The target is a YfbU family protein from Pseudomonas, or possibly one domain of it: MEFSKQQKLIITLLTDIHSALGIKNSVDPLLVQRLVNSDRGWALEWAYPGIFESAEETPEHVKFVADVLEMWEYLEEAVEALDENGRARLAQLSPHFGKNVVFQGFDGNNETELMATARILVNDLGRWSRFDGRDFNSHFPSEDGYRRMLEKYGEFEDHSHELSVDEIAEVLNERVHPANR

The starting nanobody, numbered sequentially along its chain rather than by an antibody scheme, is: DVQLVESGGGLVNPGGSLRLSCAASGRPVNDFSSGWFRQAPGKEREFVVAINPFGRTKDAVSLEGRFTISRDNAKNTVYLQINSLRPEDTAVYYCASRYYLDRDELGKSGRYRYWGQGTLVTVSS

Modelled complex:
């Protein structure tokens, strides 16, 4: 969903009036204004799914970030559920990542749109609320690592609901480029 | 923190109708893609019908439109309406959800995060 400059001006004026009138049980005028003016109309459909009847597909980068958030929510919860023996085995199998299984976000310098997308989905739209209040800035390029993790994760999803400790380690280890393993 | 509880299963006569409910807790159903799957004894889990947050639906072509999904946001519940019941519809029916799935992904059981315990539907022969 894209907006012309004229549409952005109209929406800005209307949302300013909406705010001044203090209308209740309606859309959030400040959220609408931010999403329109930043050209993130996809997020309006996510925020207000009963209002927009669109055949337009969700942007690929939004689908990717959603998949990353879903995978990391599972990984964090799965590791939290492990007993001491499971955690020790995970640390053995994934020495670089198995002791601190925490979603760190995207690079704020080189992955700005991915980071902004994650912040909108979590902070503005209330999805994947486990990540609420996090920085989402990993301070290093993360996209390629997450794409490798998602590919490995997808191999196991097709065969099982729950991953074993060994499978979790395999997913985590995809964060390291194959040349550096 | 999302929990799904199916209800409404039971014994029904062929040609009858049945509505299954999937009560969700923790989060509004309109925020989620929701799907119905079924598993007959000795068979693999089978896709029935699903809906994403935007109201886009997908149904299993083999079921000939006899299965309809709907949502009630006020009751935070997803429904499965089953019409023209046949003995081969006998199965445990599962409700599943995830924050977002594209229409093309709605039929893939491995993509769903949250699952109910299932409700048994038995169609007498």
């Amino acid at each position: 969903m894209e907006f012309s400059k004229q549409q952005k001006l109209i929406i800005t004026l209307l949302t300013d009036i909406h705010s001044a009138l203090g209308i209740k049980n309606s859309v959030d005028p400040l959220l609408v204004q931010r999403l329109v003016n930043s050209d993130r109309g996809w997020a309006l459909e996510w925020a207000y799914p009963g209002i927009f009847e669109s055949a337009e597909e969700t942007p690929e980068h939004v689908k990717f970030v959603a998949d990353v958030l879903e995978m990391w929510e599972y990984l964090e919860e799965a590791v939290e559920a492990l007993d001491e023996n499971g955690r020790a085995r995970l640390a053995q199998l994934s020495p670089h990542f198995g002791k601190n299984v925490v979603f760190q976000g995207f690079d704020g310098n080189n992955e700005t749109e991915l980071m902004a997308t994650a912040r909108i989905l979590v902070n503005d739209l209330g999805r994947w609320s486990r990540f609420d209040g996090r920085d989402f800035n990993s301070h290093f390029p993360s996209e390629d690592g997450y794409r490798r993790m998602l590919e490995k994760y997808g191999e196991f999803e097709d065969h099982s609901h729950e991953l074993s400790v060994d499978e979790i380690a395999e997913v985590l280890n995809e964060r390291v480029h194959p040349a550096n393993r | 923190d999302v929990q799904l509880v199916e209800s409404g299963g039971g014994l029904v006569n062929p040609g009858g109708s049945l509505r299954l409910s999937c009560a969700a807790s923790g989060r509004p159903v309109n925020d989620f893609s929701s799907g119905w799957f079924r598993q007959a004894p000795g068979k693999e889990r089978e896709f029935v019908v699903a809906i994403n947050p935007f109201g886009r639906t997908k149904d299993a072509v083999s079921l000939e439109g006899r299965f309809t999904i709907s949502r009630d946001n006020a009751k935070n519940t997803v429904y499965l309406q089953i019409n023209s019941l046949r003995p081969e519809d006998t199965a445990v029916y599962y409700c599943a959800s995830r924050y977002y799935l594209d229409r093309d992904e709605l039929g893939k059981s491995g993509r769903y995060r949250y699952w109910g315990q299932g409700t048994l539907v038995t169609v007498s022969s």

None of these binders has been made or tested, so every structure and binding effect is a prediction.

We begin in CDR2 with Phe54Glu, which is predicted to destabilize the complex. The binder's phenylalanine rests against the target's Glu45 and Trp46. Glutamate keeps touching Trp46 and hydrogen bonds to it and to the target's Thr58, while the binder's Arg98 gains a salt bridge with the target's Glu157. These polar contacts apparently cannot repay the loss of the ring, so the starting design remains the current lead.

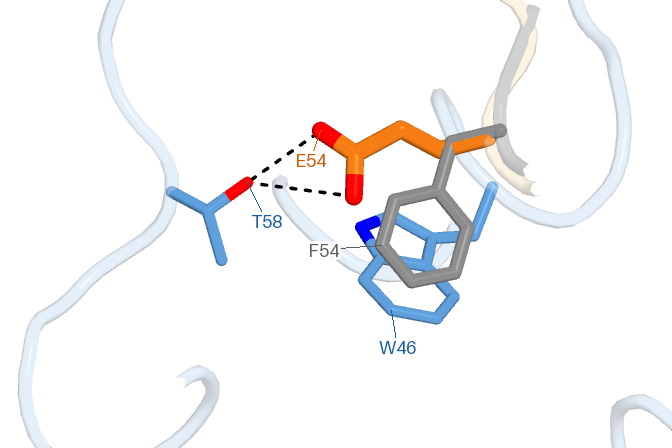
Phe54Glu beside the target's Trp46 and Thr58, with the old binder laid onto the new pose, the old side chain gray, the new one orange and target residues blue. In every panel, a dashed line is a polar contact in that particular model; a bond that most other predictions lack is treated as absent in the text.

Asp102Thr, in CDR3, leaves predicted stability about the same. Aspartate lies against the target's Lys63 and forms a salt bridge with it, whereas threonine keeps only the packing. The binder's Glu105 now pairs with that lysine and Tyr100 leans on it, which may make up the difference. The current lead keeps its aspartate.

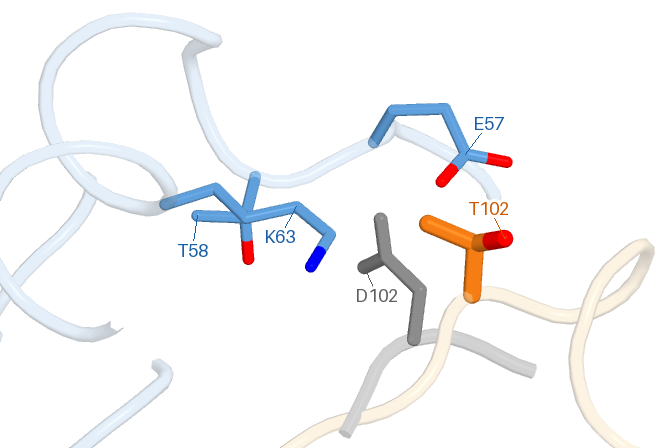
Asp102Thr with the target's Glu57, Thr58 and Lys63.

Together, Asp31Glu + Phe54Tyr are predicted to destabilize the complex. The nanobody docks differently. In CDR1, position 31 gives up its packing and salt bridge with the target's Arg127 and finds no lasting partner. Tyr54 leaves the target's Glu45 and Trp46 to hydrogen bond with Asp67 and rest on Glu70 and Tyr153. We cannot divide the blame from this mutant, and neither change is kept.

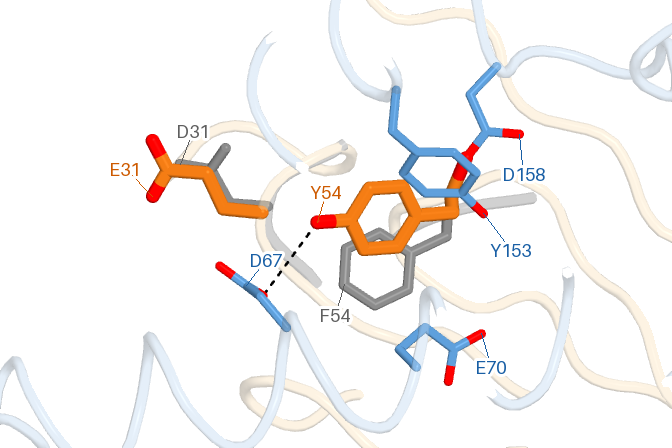
Asp31Glu + Phe54Tyr with the target's Asp67, Glu70, Tyr153 and Asp158, the old binder laid onto the new pose.

With Arg56Leu, in CDR2, predicted stability hardly moves. Arginine donates a hydrogen bond to the backbone of the target's Ser54, while leucine only grazes Ala55. The pose shifts, bringing the binder's Tyr100 and Trp115 against the target's Lys63 and Ser160, respectively. The hydrogen bond seems dispensable, but nothing is gained and Arg56 stays.

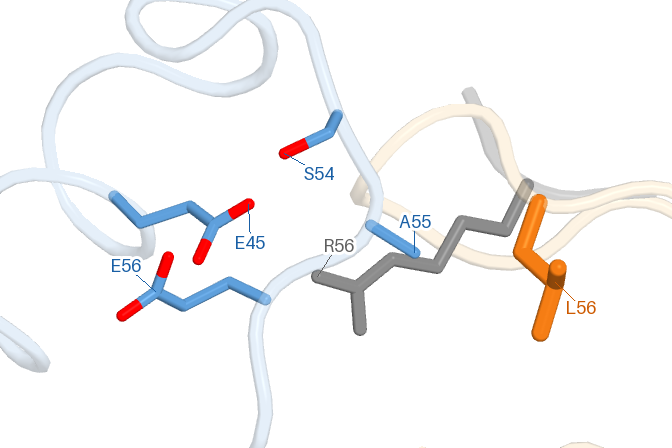
Arg56Leu near the target's Glu45, Ser54, Ala55 and Glu56.

Now take Phe54Tyr alone, which is predicted to destabilize the complex severely. The phenylalanine's fit against the target's Glu45 and Trp46 gives way to a model with no reliable placement of the binder. Tyrosine adds only a hydroxyl, so this site may have little tolerance for a polar tip. Why the earlier double mutant suffers less is unclear. We keep Phe54.

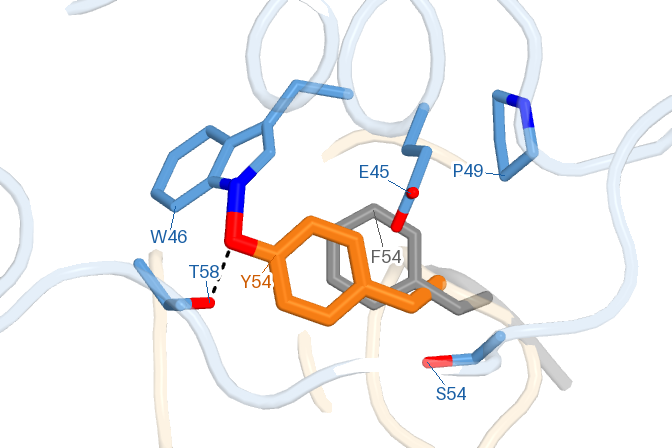
Phe54Tyr with the target's Glu45, Trp46, Pro49, Ser54 and Thr58.

Arg56Ser is predicted to be roughly neutral. The short serine loses the hydrogen bond to the target's Ser54 backbone and makes no consistent contact, and the pose again shifts. Two quite different replacements are now tolerated, suggesting that this position contributes little. The current lead is unchanged.

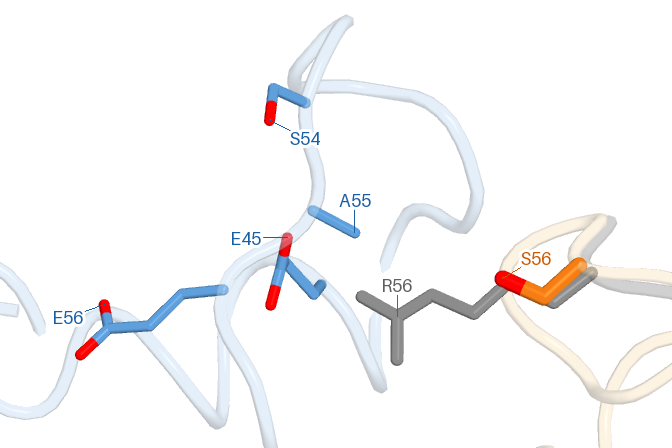
Arg56Ser near the target's Glu45, Ser54, Ala55 and Glu56.

A large predicted destabilization follows from Asp102Asn. Asparagine has nearly the shape of aspartate but lacks the charge for a salt bridge with the target's Lys63, and the binder can no longer be positioned with confidence. Charge cannot be the whole explanation, since threonine is tolerated. Perhaps the compensation seen with threonine fails here. Asp102 stays.

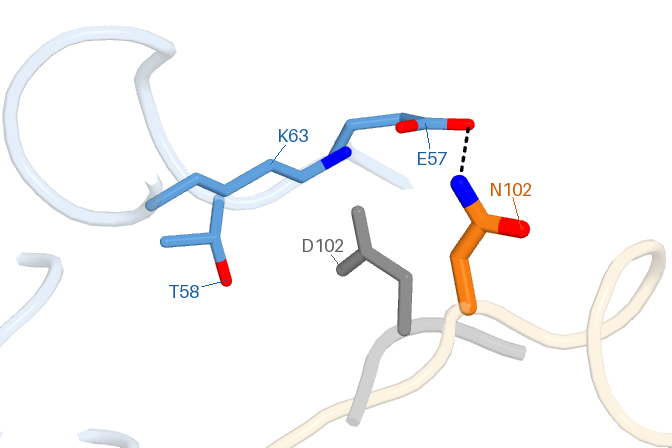
Asp102Asn with the target's Glu57, Thr58 and Lys63.

Reversing a charge in CDR1, Arg27Asp makes little difference to predicted stability. Arginine hydrogen bonds to the target's Ser129 and to the backbone of Gly126, and aspartate holds on to neither. Such bonds may be worth little when water can replace them. We carry on with Arg27.

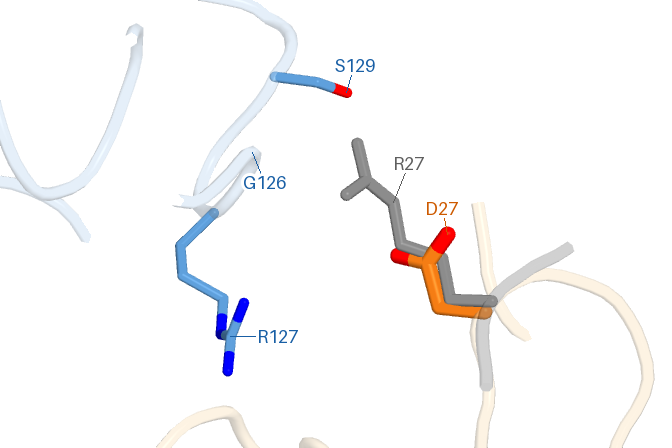
Arg27Asp beside the target's Gly126, Arg127 and Ser129.

In CDR3, Tyr99Arg + Tyr100Val are predicted to destabilize the complex greatly. In the current lead, Tyr99 lies against the target's Arg127 and Trp128, while Tyr100 covers Trp46 and Thr58 and hydrogen bonds to the latter. The mutant has no dependable pose. Arginine could be repelled by the target's Arg127, and valine offers much less surface than a ring, but we cannot separate these effects. Both tyrosines are retained.

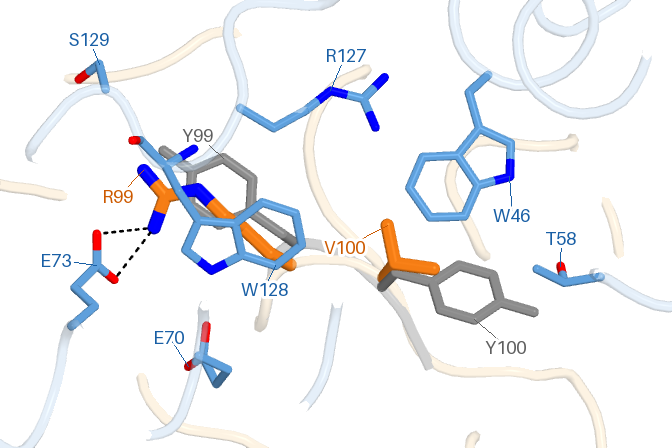
Tyr99Arg + Tyr100Val with target residues including Trp46, Thr58, Arg127 and Trp128.

Pro53Phe, in CDR2, is predicted to stabilize the complex. Proline only brushes the target's Pro49, whereas phenylalanine reaches Trp46, a helix residue already touched by the binder's Phe54 and Tyr100. Covering more of this tryptophan with nonpolar surface is a likely source of the gain. The binder also adds a backbone hydrogen bond from Asp31 to the target's Arg127, and its Tyr100 settles against the target's Lys63. This mutant becomes the current lead.

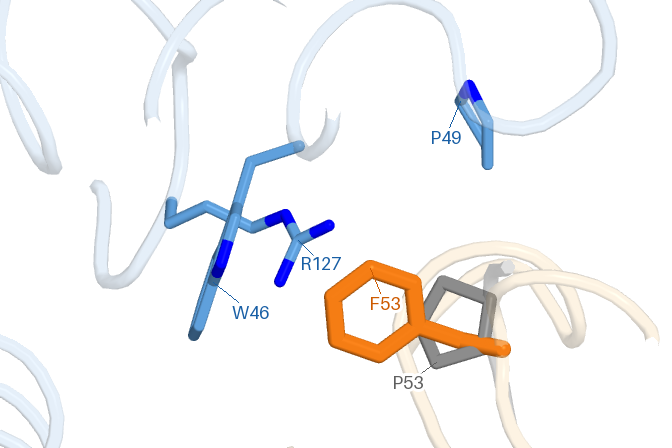
Pro53Phe with the target's Trp46, Pro49 and Arg127.

On that background, Asp104Glu in CDR3 has no appreciable effect on predicted stability. Neither acid engages the target consistently, so an extra methylene has little to act on. A salt bridge appears between the binder's Arg56 and the target's Glu45 without evident benefit, and the change is dropped.

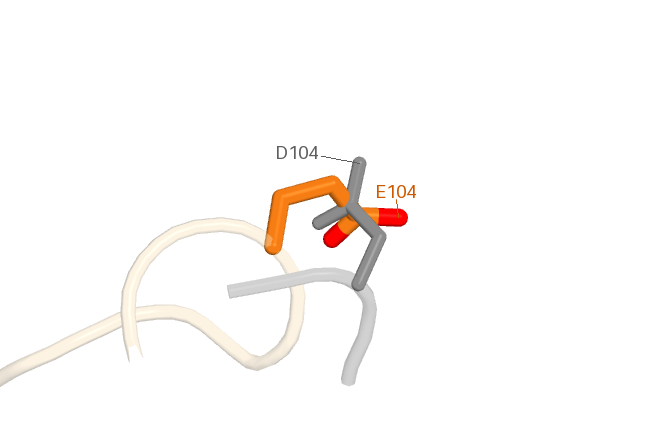
Asp104Glu, with no target residue near enough to be drawn.

Phe53His is predicted to destabilize the complex. Histidine still sits against the target's Trp46, but its ring is smaller and more polar, and probably costs more to remove from water. The backbone hydrogen bond from the binder's Asp31 to the target's Arg127 disappears, although the binder's Arg113 gains contact with the target's Tyr74. The current lead keeps Phe53.

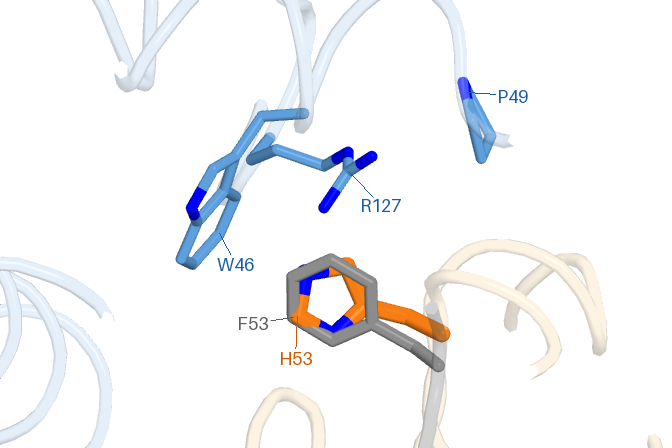
Phe53His with the target's Trp46, Pro49 and Arg127.

For Phe53Leu, predicted stability is essentially unchanged. Leucine takes over the contact with the target's Trp46, and the binder's Arg56 pairs with the target's Glu45. The binder's Asp31 loses its backbone hydrogen bond here too, so that loss alone is unlikely to explain the histidine result. Nonpolar character seems to matter more than aromaticity. With no gain, Phe53 stays.

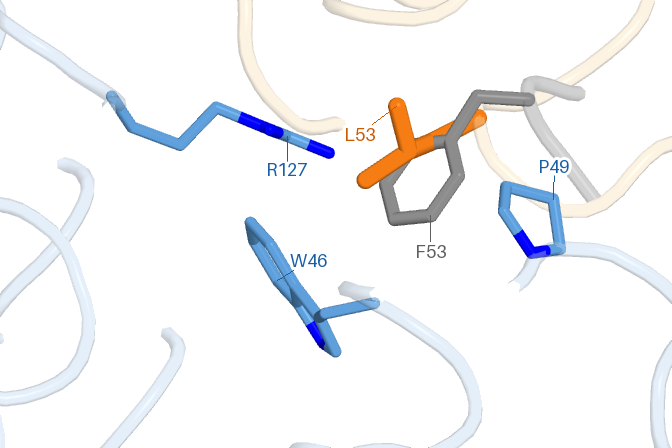
Phe53Leu with the target's Trp46, Pro49 and Arg127.

The pair Ser34Met + Phe53Ile is predicted to stabilize the complex. Isoleucine maintains the packing on the target's Trp46, while CDR1 position 34 has no persistent target contact as either serine or methionine. The binder's Arg27 hydrogen bonds to the target's Gly126 backbone, and its Tyr99 and Arg113 gain packing on the target's Arg127 and Tyr74, though Asp31 loses its backbone bond. Isoleucine may fit better, or methionine may support the loops from within, but neither is tried alone. Both enter the current lead.

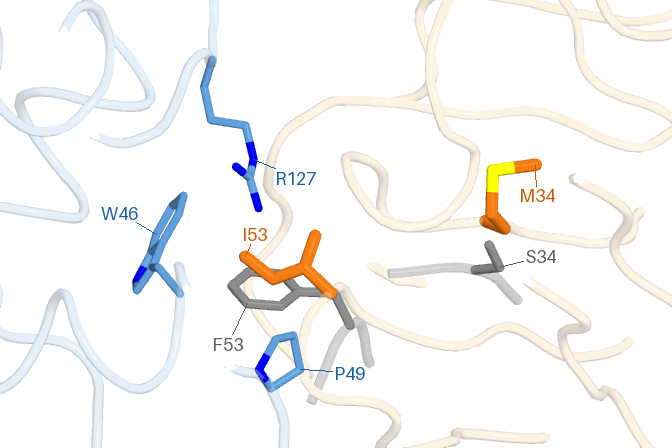
Ser34Met + Phe53Ile with the target's Trp46, Pro49 and Arg127.

Returning to Phe54Glu on this background, we again see a predicted destabilization. Glutamate hydrogen bonds to the side chain and backbone of the target's Thr58, but the ring's packing against Glu45 and Trp46 is gone. Trading nonpolar contact for a charge near an acidic stretch of the target seems unfavorable in both settings. Phe54 remains.

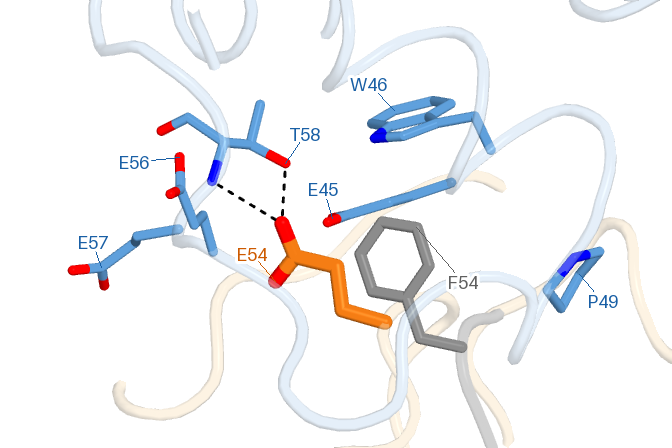
Phe54Glu with target residues including Glu45, Trp46, Glu57 and Thr58.

Asp102Gln is predicted to destabilize the complex. Glutamine still touches the target's Lys63, with a hydrogen bond in place of the salt bridge, and the pose shifts. The binder's Arg27 leaves the target's Gly126 for salt bridges with Glu70 and Glu73, its Tyr99 trades the target's Arg127 for Ala66, and its Arg98 stops packing on the target's Glu70. The cost may lie in this rearrangement as much as in the lost charge. We keep the aspartate.

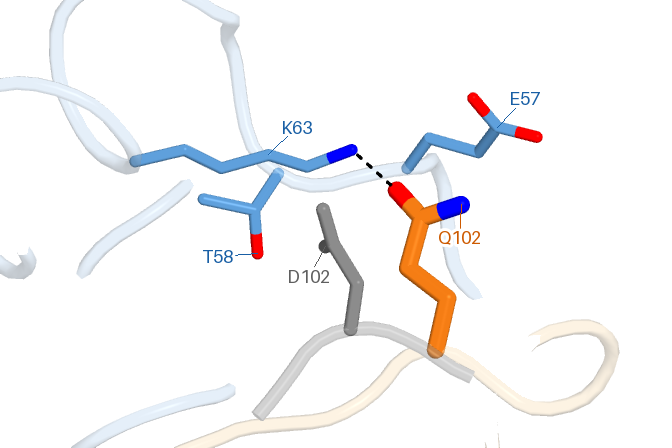
Asp102Gln with the target's Glu57, Thr58 and Lys63.

Combining two CDR3 changes, Arg98Asn + Gly110Tyr is predicted to destabilize the complex sharply. Arg98 lies against the target's Glu70 and forms salt bridges with it and Asp67, while Gly110 just skims the target's Glu157 and Asp158. The mutant yields no trustworthy pose. Asparagine lacks the reach and charge to pair with those acids, and tyrosine could crowd the interface or distort the loop. Either could be responsible, and neither is kept.

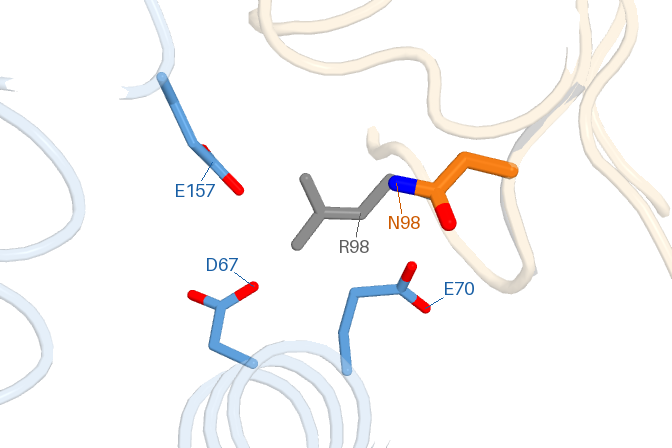
Arg98Asn with the target's Asp67, Glu70 and Glu157, the mutant laid onto the earlier design's pose.

Back in CDR1, Asp31Leu is predicted to stabilize the complex. The salt bridge with the target's Arg127 is lost, but leucine packs against that loop residue and hydrogen bonds to it through its own backbone. The binder's Tyr112 also gains a backbone hydrogen bond to the target's His161. Arginine has a hydrocarbon stem, and covering it may be worth more than pairing with its charge. This mutant becomes the current lead.

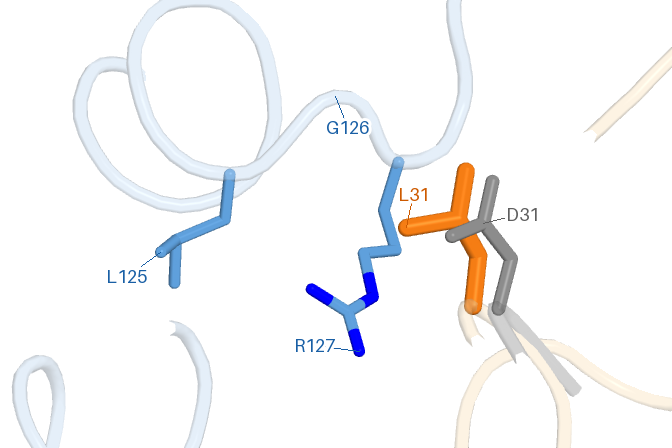
Asp31Leu with the target's Leu125, Gly126 and Arg127.

The best design overall therefore carries Asp31Leu + Ser34Met + Pro53Ile. It has a confidently modelled interface and is predicted to form a much more stable complex than the starting nanobody.

Its sequence is: DVQLVESGGGLVNPGGSLRLSCAASGRPVNLFSMGWFRQAPGKEREFVVAINIFGRTKDAVSLEGRFTISRDNAKNTVYLQINSLRPEDTAVYYCASRYYLDRDELGKSGRYRYWGQGTLVTVSS

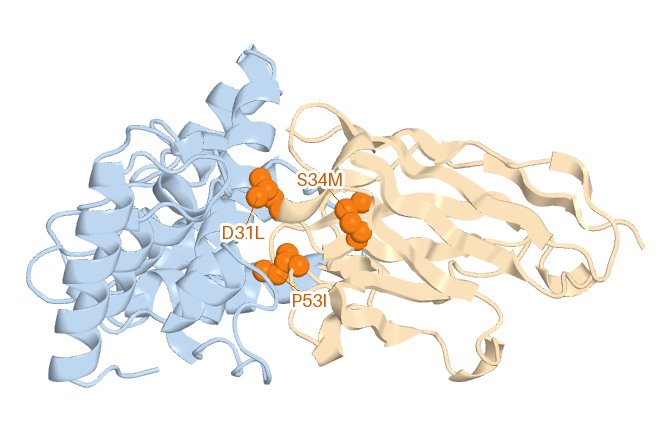
The whole final complex, with the target pale blue, the binder pale orange and the side chains that differ from the start as orange spheres.

So what does this target want from a binder? The predictions favor nonpolar cover for its Trp46, supplied by a hydrophobic residue at binder position 53, phenylalanine at 54 and Tyr100. Isoleucine at 53 does best, though only tried alongside Met34. At the target's Arg127, they favor leucine at binder position 31, with Tyr99 lying against the same arginine and the neighboring Trp128.

The favored design also keeps complementary charges. The binder's Arg98, Arg111 and Arg113 face an acidic surface formed by the target's Asp67, Glu70, Glu77 and Glu157, and its Asp102 pairs with the target's Lys63. Threonine is tolerated at 102, while the changes tried at binder positions 27, 56 and 104 matter little.

The predictions argue against histidine at binder position 53, glutamate or tyrosine at 54, and asparagine or glutamine at 102. They also warn against replacing Tyr99 with Tyr100, or Arg98 with Gly110, as pairs in the ways tried here, although the individual contributions remain unresolved.